The target is an ANTAR domain-containing protein from Streptomyces.

Target sequence: MAPEGDAVSDAEKPQTEMEQLRQALETRPVIDRAHGVLMATHGCTPGEAWEVLKTASQETNTKLRTVAEEVTETTQGEPLPSEVRKAIQTALASLGKL

Starting binder sequence: MEIKELLKKFDKIIKKLDKLEEKLEGKKEDINFNDLEDEFDYIYGELSELGRSEGVEDEKVKKAMKKALKLAEKIQEKLEKILQ

A model of the two together, with the target as the first chain:
Amino acid sequence: MAPEGDAVSDAEKPQTEMEQLRQALETRPVIDRAHGVLMATHGCTPGEAWEVLKTASQETNTKLRTVAEEVTETTQGEPLPSEVRKAIQTALASLGKL
Amino acid sequence: MEIKELLKKFDKIIKKLDKLEEKLEGKKEDINFNDLEDEFDYIYGELSELGRSEGVEDEKVKKAMKKALKLAEKIQEKLEKILQ
Repeated sequence: MAPEGDAVSDAEKPQTEMEQLRQALETRPVIDRAHGVLMATHGCTPGEAWEVLKTASQETNTKLRTVAEEVTETTQGEPLPSEVRKAIQTALASLGKL
Repeated sequence: MEIKELLKKFDKIIKKLDKLEEKLEGKKEDINFNDLEDEFDYIYGELSELGRSEGVEDEKVKKAMKKALKLAEKIQEKLEKILQ
């Protein structure tokens, strides 16, 4: 094991004001995880993932957090409820992601 | 997105957050805090998306975004205490 010659170099790199602001905007783990799932599975940008979740929530009259939880659970093999799946598929198709 | 349009969108978000806070602090007996939480989730999602826009480094836009964020964090804390 080589000795650590630069142990403090990364510790003195403060976040910029913009980095802090953007990090604060991502403090909702349930919704943020669902964004990540859509980005990984369908190549959505963050804005596209938001649009898919928002549209699915609105079209199914289902709370945004509930849709996000259901999307996240697909990583564990749980199928989406039929109406939510259809709404998500329609939104993805309109974005050219299917 | 143009700086002028970003400023308008942040101002609209701030107005929505102000109205939501009024509902949280109101004395109406029929307040459904879970419905207010869902409304907040939508507004926060719009805020987050807008914060990813090109042009948010502009000093005027950044100031508006900070104002919206501070208000959103205040509302989030109130909702968390109410809903636990």

All structures and binding outcomes described here come from computation, not measurement.

The first candidate carries Leu47→Gln in the binder's second helix, where the leucine rests against the target's Leu25. Binding with this mutation is predicted to hold. Glutamine keeps the contact, so a leucine seems not to be essential here. The starting design remains the template.

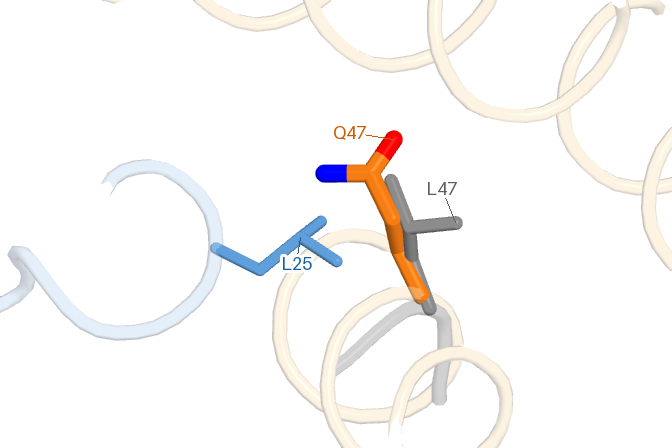
Leu47→Gln beside the target's Leu25, with the old side chain in gray, the new one in orange and target residues in blue. Here and below, any dashes link polar atoms that lie close in one sampled model; the text follows the consensus of the predictions, so the two can differ.

Asp35→Tyr/Glu37→Val/Glu49→Ser alters the same helix. Asp35 and Glu37 form salt bridges with the target's Lys63 and Arg65, respectively, and Glu49 lies against its Trp50. The bottom line is poorer predicted binding. Both bridges go and the pose shifts, although Ser49 keeps the tryptophan contact and hydrogen-bonds to the target backbone at Pro46 and Gly47. Lost charge pairing is a plausible cause, but the mutations cannot be judged separately.

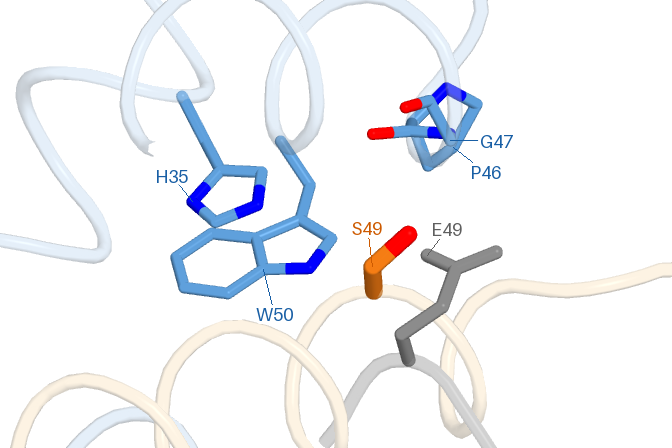
Glu49→Ser with the target's His35, Pro46, Gly47 and Trp50.

The binder is next changed by Ser53→Glu, at a loop position with no steady hold on the target. What follows is a predicted gain in binding. Glu53 and the binder's Gly51 both make backbone hydrogen bonds with the target's Arg22, while the binder's Glu57 gives up its salt bridge to that arginine. The benefit may come from a better-seated loop, since the new acid forms no bridge itself. This becomes the template.

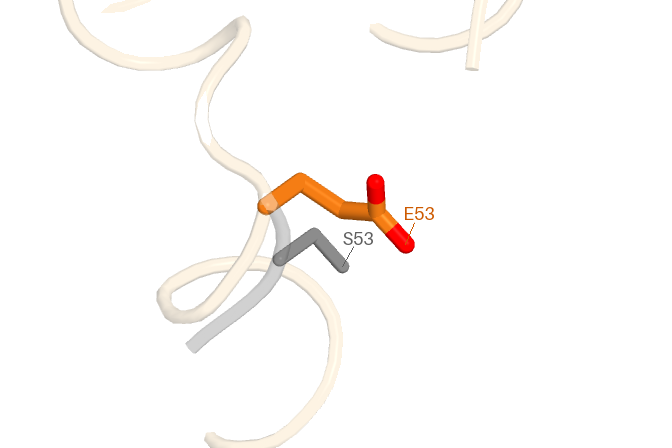
Ser53→Glu, with no target residue close enough to be drawn.

Asp35→Ser/Ser48→Asp/Lys66→Tyr replaces the partner of the target's Lys63, a serine that grazes its Leu25, and a third-helix lysine that meets its Glu17 and Leu21. Binding is predicted to worsen. Ser35 loses the bridge, and Asp48 pairs with the target's Arg22 but sits near its Asp32, a like charge. Tyr66 spreads across the target's Pro14, Glu17, Met18 and Leu21. The pose shifts and the binder's Tyr44 loses hydrogen bonds, so the new contacts may come at the expense of existing ones.

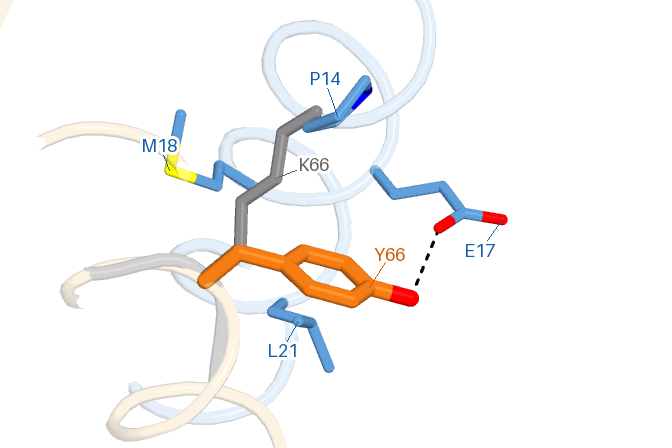
Lys66→Tyr with the target's Pro14, Glu17, Met18 and Leu21, the old binder laid onto the new pose.

Glu46→Phe puts a ring in the second helix where the glutamate only brushes the target's Trp50. The net result is weaker predicted binding. Phe46 does lie against the target's Trp50 and Lys54, so the contacts alone do not explain the loss. An acid may simply be the better neighbor for that lysine.

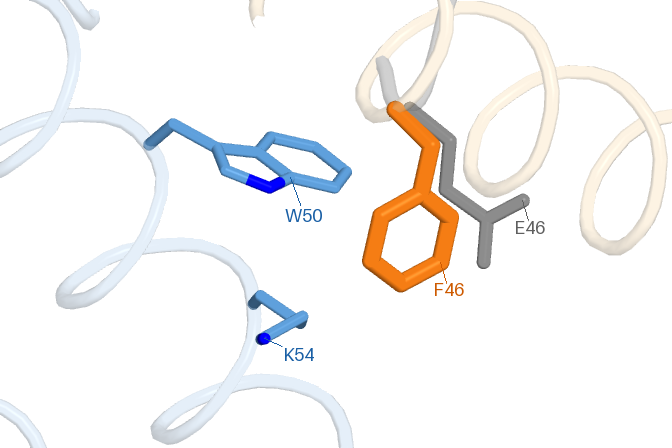
Glu46→Phe with the target's Trp50 and Lys54.

In Asp35→Tyr/Lys62→Phe/Lys66→Arg, the aspartate is again the partner of the target's Lys63, and both lysines bridge to its Glu17 beside Leu21. The modelled consequence is impaired binding. Tyr35 finds no lasting contact, Phe62 keeps the nonpolar contacts without the bridge, and Arg66 behaves much like lysine. Every candidate lacking Asp35 has fared worse, which suggests that it matters, though it has never been changed alone.

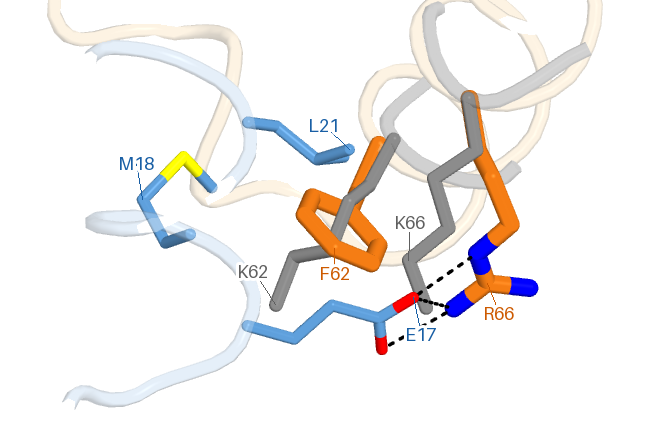
Lys62→Phe/Lys66→Arg with the target's Glu17, Met18 and Leu21.

Tyr44→Lys replaces a second-helix ring that leans on the target's Leu25 and Arg28 and hydrogen-bonds to its Thr27 and the backbone of Ala24. Predicted binding falls sharply. Lys44 keeps none of this and sits close to the positive charge of Arg28, while the binder's Glu53 loses its bond to the target's Arg22. In this setting, lost packing and charge repulsion probably add up.

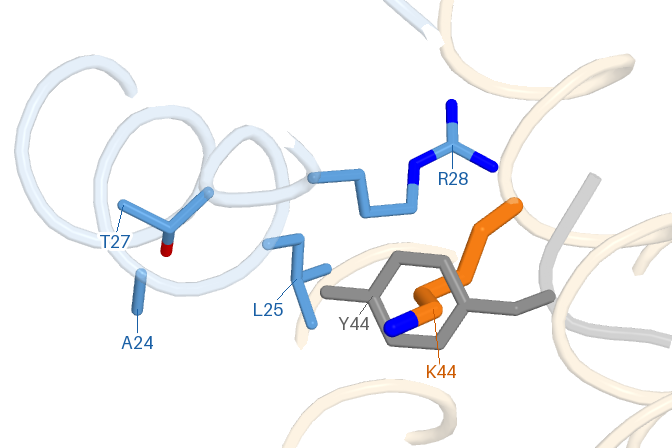
Tyr44→Lys with the target's Ala24, Leu25, Thr27 and Arg28.

Glu37→Ile/Asp38→Arg/Gly51→Tyr also falls within the second helix. Glu37 pairs with the target's Arg65, Asp38 touches its Lys63 and hydrogen-bonds to the Leu64 backbone, and Gly51 has the backbone bond to its Arg22. The verdict is far poorer predicted binding. The binder cannot be placed with confidence, so there are no new contacts to read. Removing acids and adding an arginine opposite a basic patch is a likely problem, though bulk at position 51 could contribute.

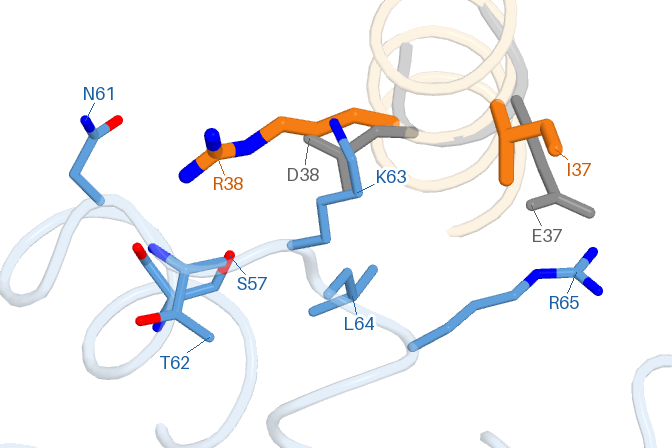
Glu37→Ile/Asp38→Arg laid onto the template's pose, with the target's Ser57, Asn61, Thr62, Lys63, Leu64 and Arg65.

Lys66→Glu reverses the charge of a residue that bridges to the target's Glu17 and rests on its Leu21. There is essentially no net effect on predicted binding. Glu66 still touches Leu21, but now has a like charge nearby in Glu17. That bridge seems dispensable, perhaps because the binder's Lys62 also pairs with Glu17. The template keeps its lysine.

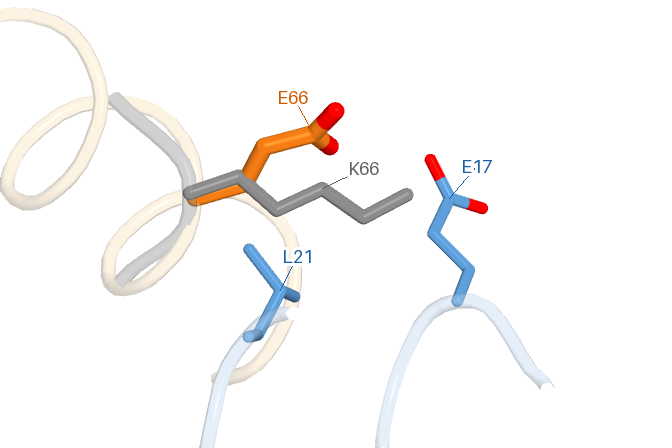
Lys66→Glu with the target's Glu17 and Leu21.

Ser48→Met/Glu53→Asn/Glu57→Phe changes the second helix and the loop after it. Ser48 and Glu57 only skim the target's Leu25 and Met18, respectively, while Glu53 has the backbone bond to its Arg22. Binding is expected to weaken. Met48 reaches Arg22, but neither Asn53 nor Phe57 engages the target steadily. Giving up the earlier gain at position 53 may account for part of this.

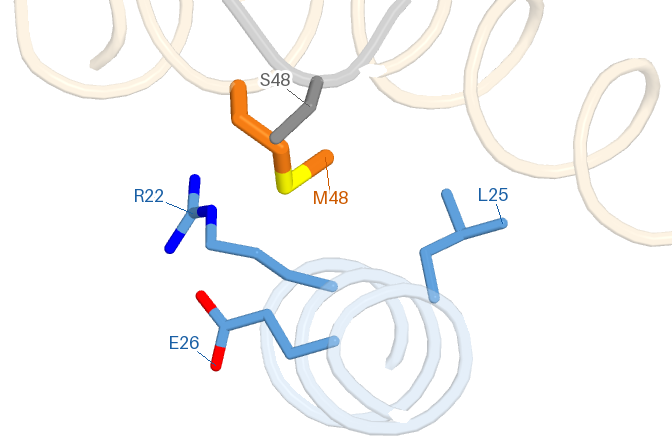
Ser48→Met with the target's Arg22, Leu25 and Glu26.

Tyr44→Lys/Glu49→Ile/Met65→Phe acts across both contacting helices. Tyr44 sits against the target's Ala24, Leu25, Thr27 and Arg28, Glu49 against its Trp50, and third-helix Met65 against its Met18 and Leu21. The upshot is improved predicted binding. Ile49 covers the target's Pro46, Gly47 and Trp50, and Phe65 extends its reach to Arg22. Lys44 now lies on the target's Leu25 and hydrogen-bonds to the Glu26 backbone, while the target's Arg28 pairs with the binder's Glu37 and Asp41.

Since Tyr44→Lys alone was strongly unfavorable, its effect may depend on the surrounding fit, or the other mutations may outweigh it. Broader nonpolar packing is a reasonable explanation, but neither Ile49 nor Phe65 can be credited individually. All three enter the template.

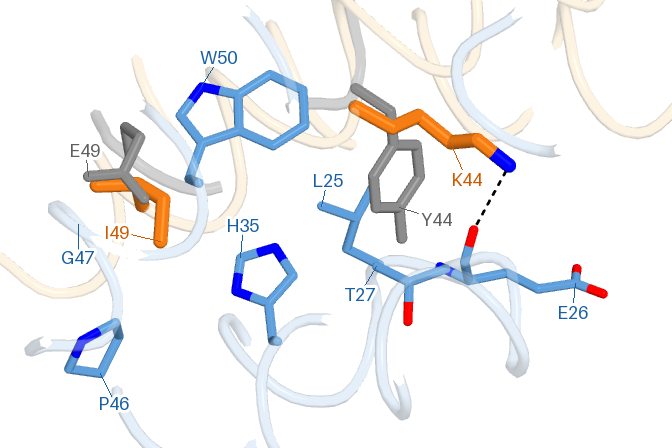
Tyr44→Lys/Glu49→Ile with the target's Leu25, Glu26, Thr27, His35, Pro46, Gly47 and Trp50.

Glu37→Gln removes the charge from a side chain that now bridges to the target's Arg28 and Arg65. A large loss of binding is predicted. Gln37 retains only a glancing contact with Arg28. Because glutamine is nearly the same size and shape as glutamate, this points to the negative charge as what counts.

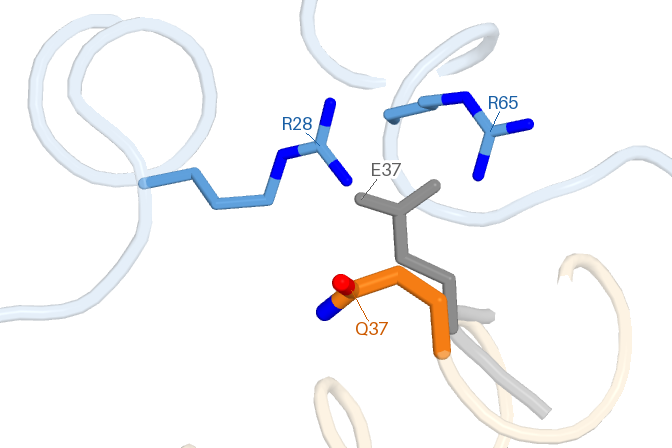
Glu37→Gln with the target's Arg28 and Arg65.

Glu37→Phe offers the same target arginines an aromatic ring in place of their acidic partner. Binding with this mutation is predicted to be much worse, and no reliable pose emerges. Rings can stack against arginine, but here that apparently cannot substitute for the salt bridges.

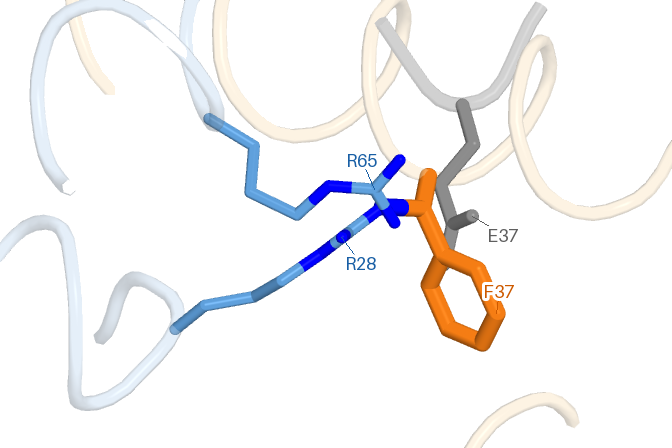
Glu37→Phe with the target's Arg28 and Arg65.

Tyr42→Ile trims a second-helix residue that touches the target's Lys54, Ser57, Gln58 and Leu64 and hydrogen-bonds to Ser57. On balance, predicted binding improves. Ile42 sits against the target's Trp50, Lys54 and Leu64, and the binder's Glu53 recovers its backbone bond to the target's Arg22. A compact, branched hydrophobe seems to suit this pocket well enough to outweigh the tyrosine's hydrogen bond. The mutation joins the template.

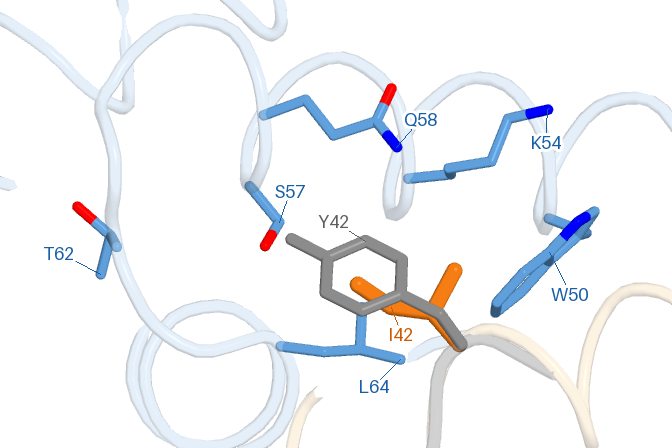
Tyr42→Ile with the target's Trp50, Lys54, Ser57, Gln58, Thr62 and Leu64.

The next change is Asp38→Ala, where the aspartate lies against the target's Lys63 and hydrogen-bonds to its Leu64 backbone. What follows is a severe predicted impairment, with the binder's position left uncertain. Alanine adds no bulk, so a clash is unlikely. More probably, the short carboxylate anchors this end of the helix by accepting a bond from the target's main chain.

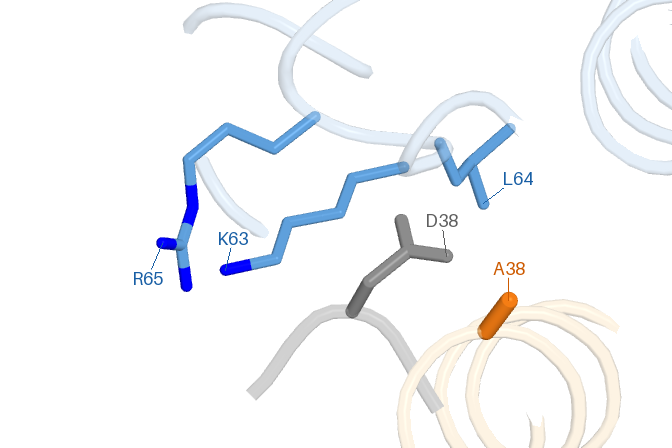
Asp38→Ala with the target's Lys63, Leu64 and Arg65.

Glu57→Asn shortens and neutralizes a loop residue resting on the target's Met18. Predicted binding stays about level. Asn57 only just reaches Met18, and the bond from the binder's Glu53 to the target's Arg22 drops out again. Neither contact looks decisive by itself, and the template is unchanged.

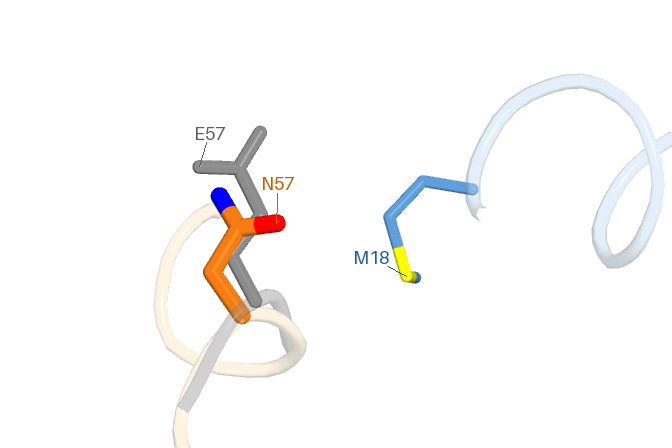
Glu57→Asn with the target's Met18.

Gly45→Glu adds a side chain in the second helix where the glycine lightly touches the target's Trp50. The result is much poorer predicted binding. Glu45 presses against the target's Ile31 and Trp50 and comes close to its Asp32. Crowding a carboxylate between nonpolar groups and another acid is probably costly, whereas glycine lets the helix approach closely.

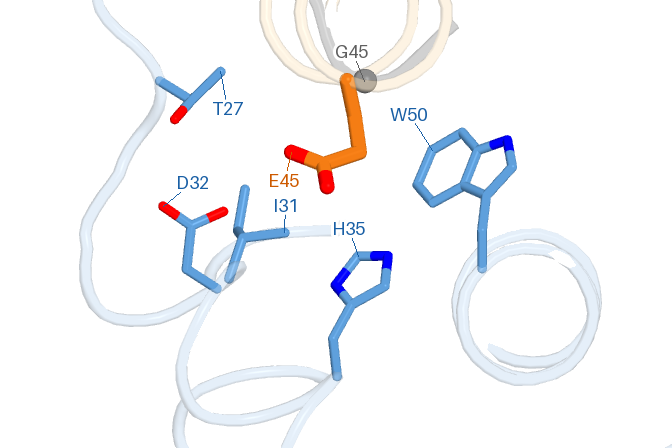
Gly45→Glu with the target's Thr27, Ile31, Asp32, His35 and Trp50.

Asp41→Tyr replaces a second-helix acid that bridges to the target's Arg28 and contacts its Ile31. The computed effect on binding is a steep decline, and the complex has no well-defined arrangement. The lost charge, the added bulk or both could be responsible.

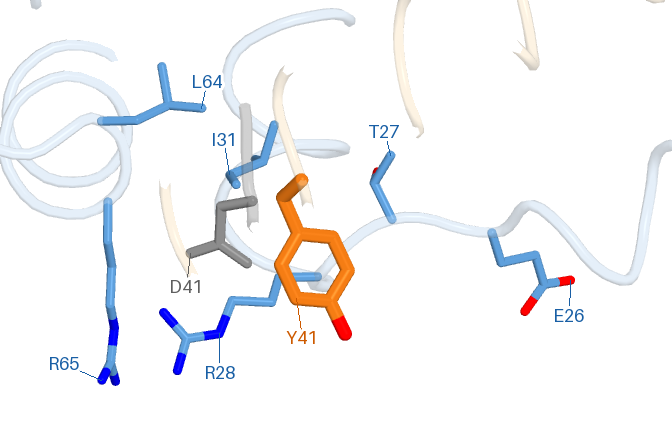
Asp41→Tyr with the target's Glu26, Thr27, Arg28, Ile31, Leu64 and Arg65.

Glu37→Trp/Asp38→Glu/Gly45→Asn alters the partner of the target's Arg28 and Arg65, the acid bonded to its Leu64 backbone, and the glycine beside its Trp50. Binding is predicted to worsen greatly, again without a trustworthy pose. Each position has already proved sensitive alone, so this does not tell us whether glutamate could serve at 38 or asparagine at 45.

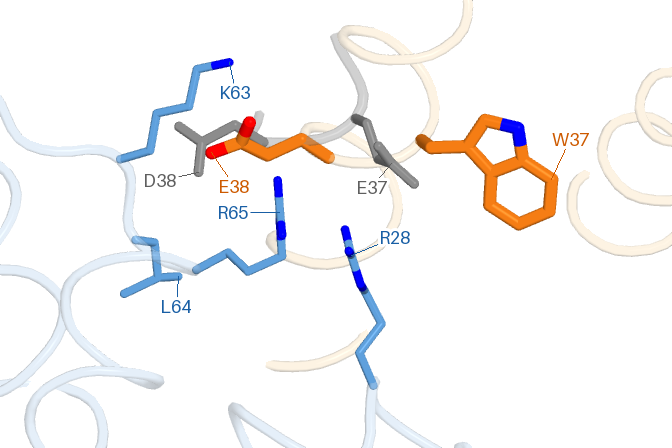
Glu37→Trp/Asp38→Glu with the target's Arg28, Lys63, Leu64 and Arg65.

The best design overall carries Tyr42→Ile/Tyr44→Lys/Glu49→Ile/Ser53→Glu/Met65→Phe. It is predicted to bind far better than the starting design, with a confidently modelled interface.

Final binder sequence: MEIKELLKKFDKIIKKLDKLEEKLEGKKEDINFNDLEDEFDIIKGELSILGREEGVEDEKVKKAFKKALKLAEKIQEKLEKILQ

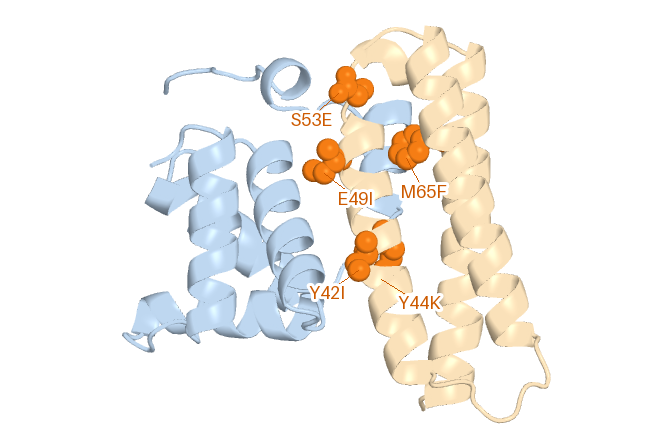
The whole final complex, with the target in pale blue, the binder in pale orange and the side chains that differ from the start as orange spheres.

Against this target, the predictions favor an acidic stretch on the binder's second helix. Glu37 pairs with the target's Arg28 and Arg65, Asp38 bonds to its Leu64 backbone, and Asp41 pairs with its Arg28. Every replacement tried at these positions came with poorer predicted binding. Asp35, opposite the target's Lys63, is probably worth keeping too, on less direct evidence.

Further along that helix, they favor close packing around the target's Trp50, with a compact hydrophobe at binder position 42, glycine at 45 and, less certainly, isoleucine at 49. Position 46 does better as glutamate, which pairs with the target's Lys54 in the final model, than as phenylalanine. In the loop, glutamate is preferred at 53, near the target's Arg22. The third helix covers the target's Met18, Leu21 and Leu25 using Phe65, Leu69 and the stems of its lysines, while binder positions 47, 57 and 66 tolerate some change.

The things to avoid are neutralizing the acidic stretch, putting a bulky acid at position 45 near the target's Asp32, and adding aromatic rings merely to gain contacts. Lysine at binder position 44 should not be copied in isolation, since it is favored only in designs that also carry Ile49 and Phe65.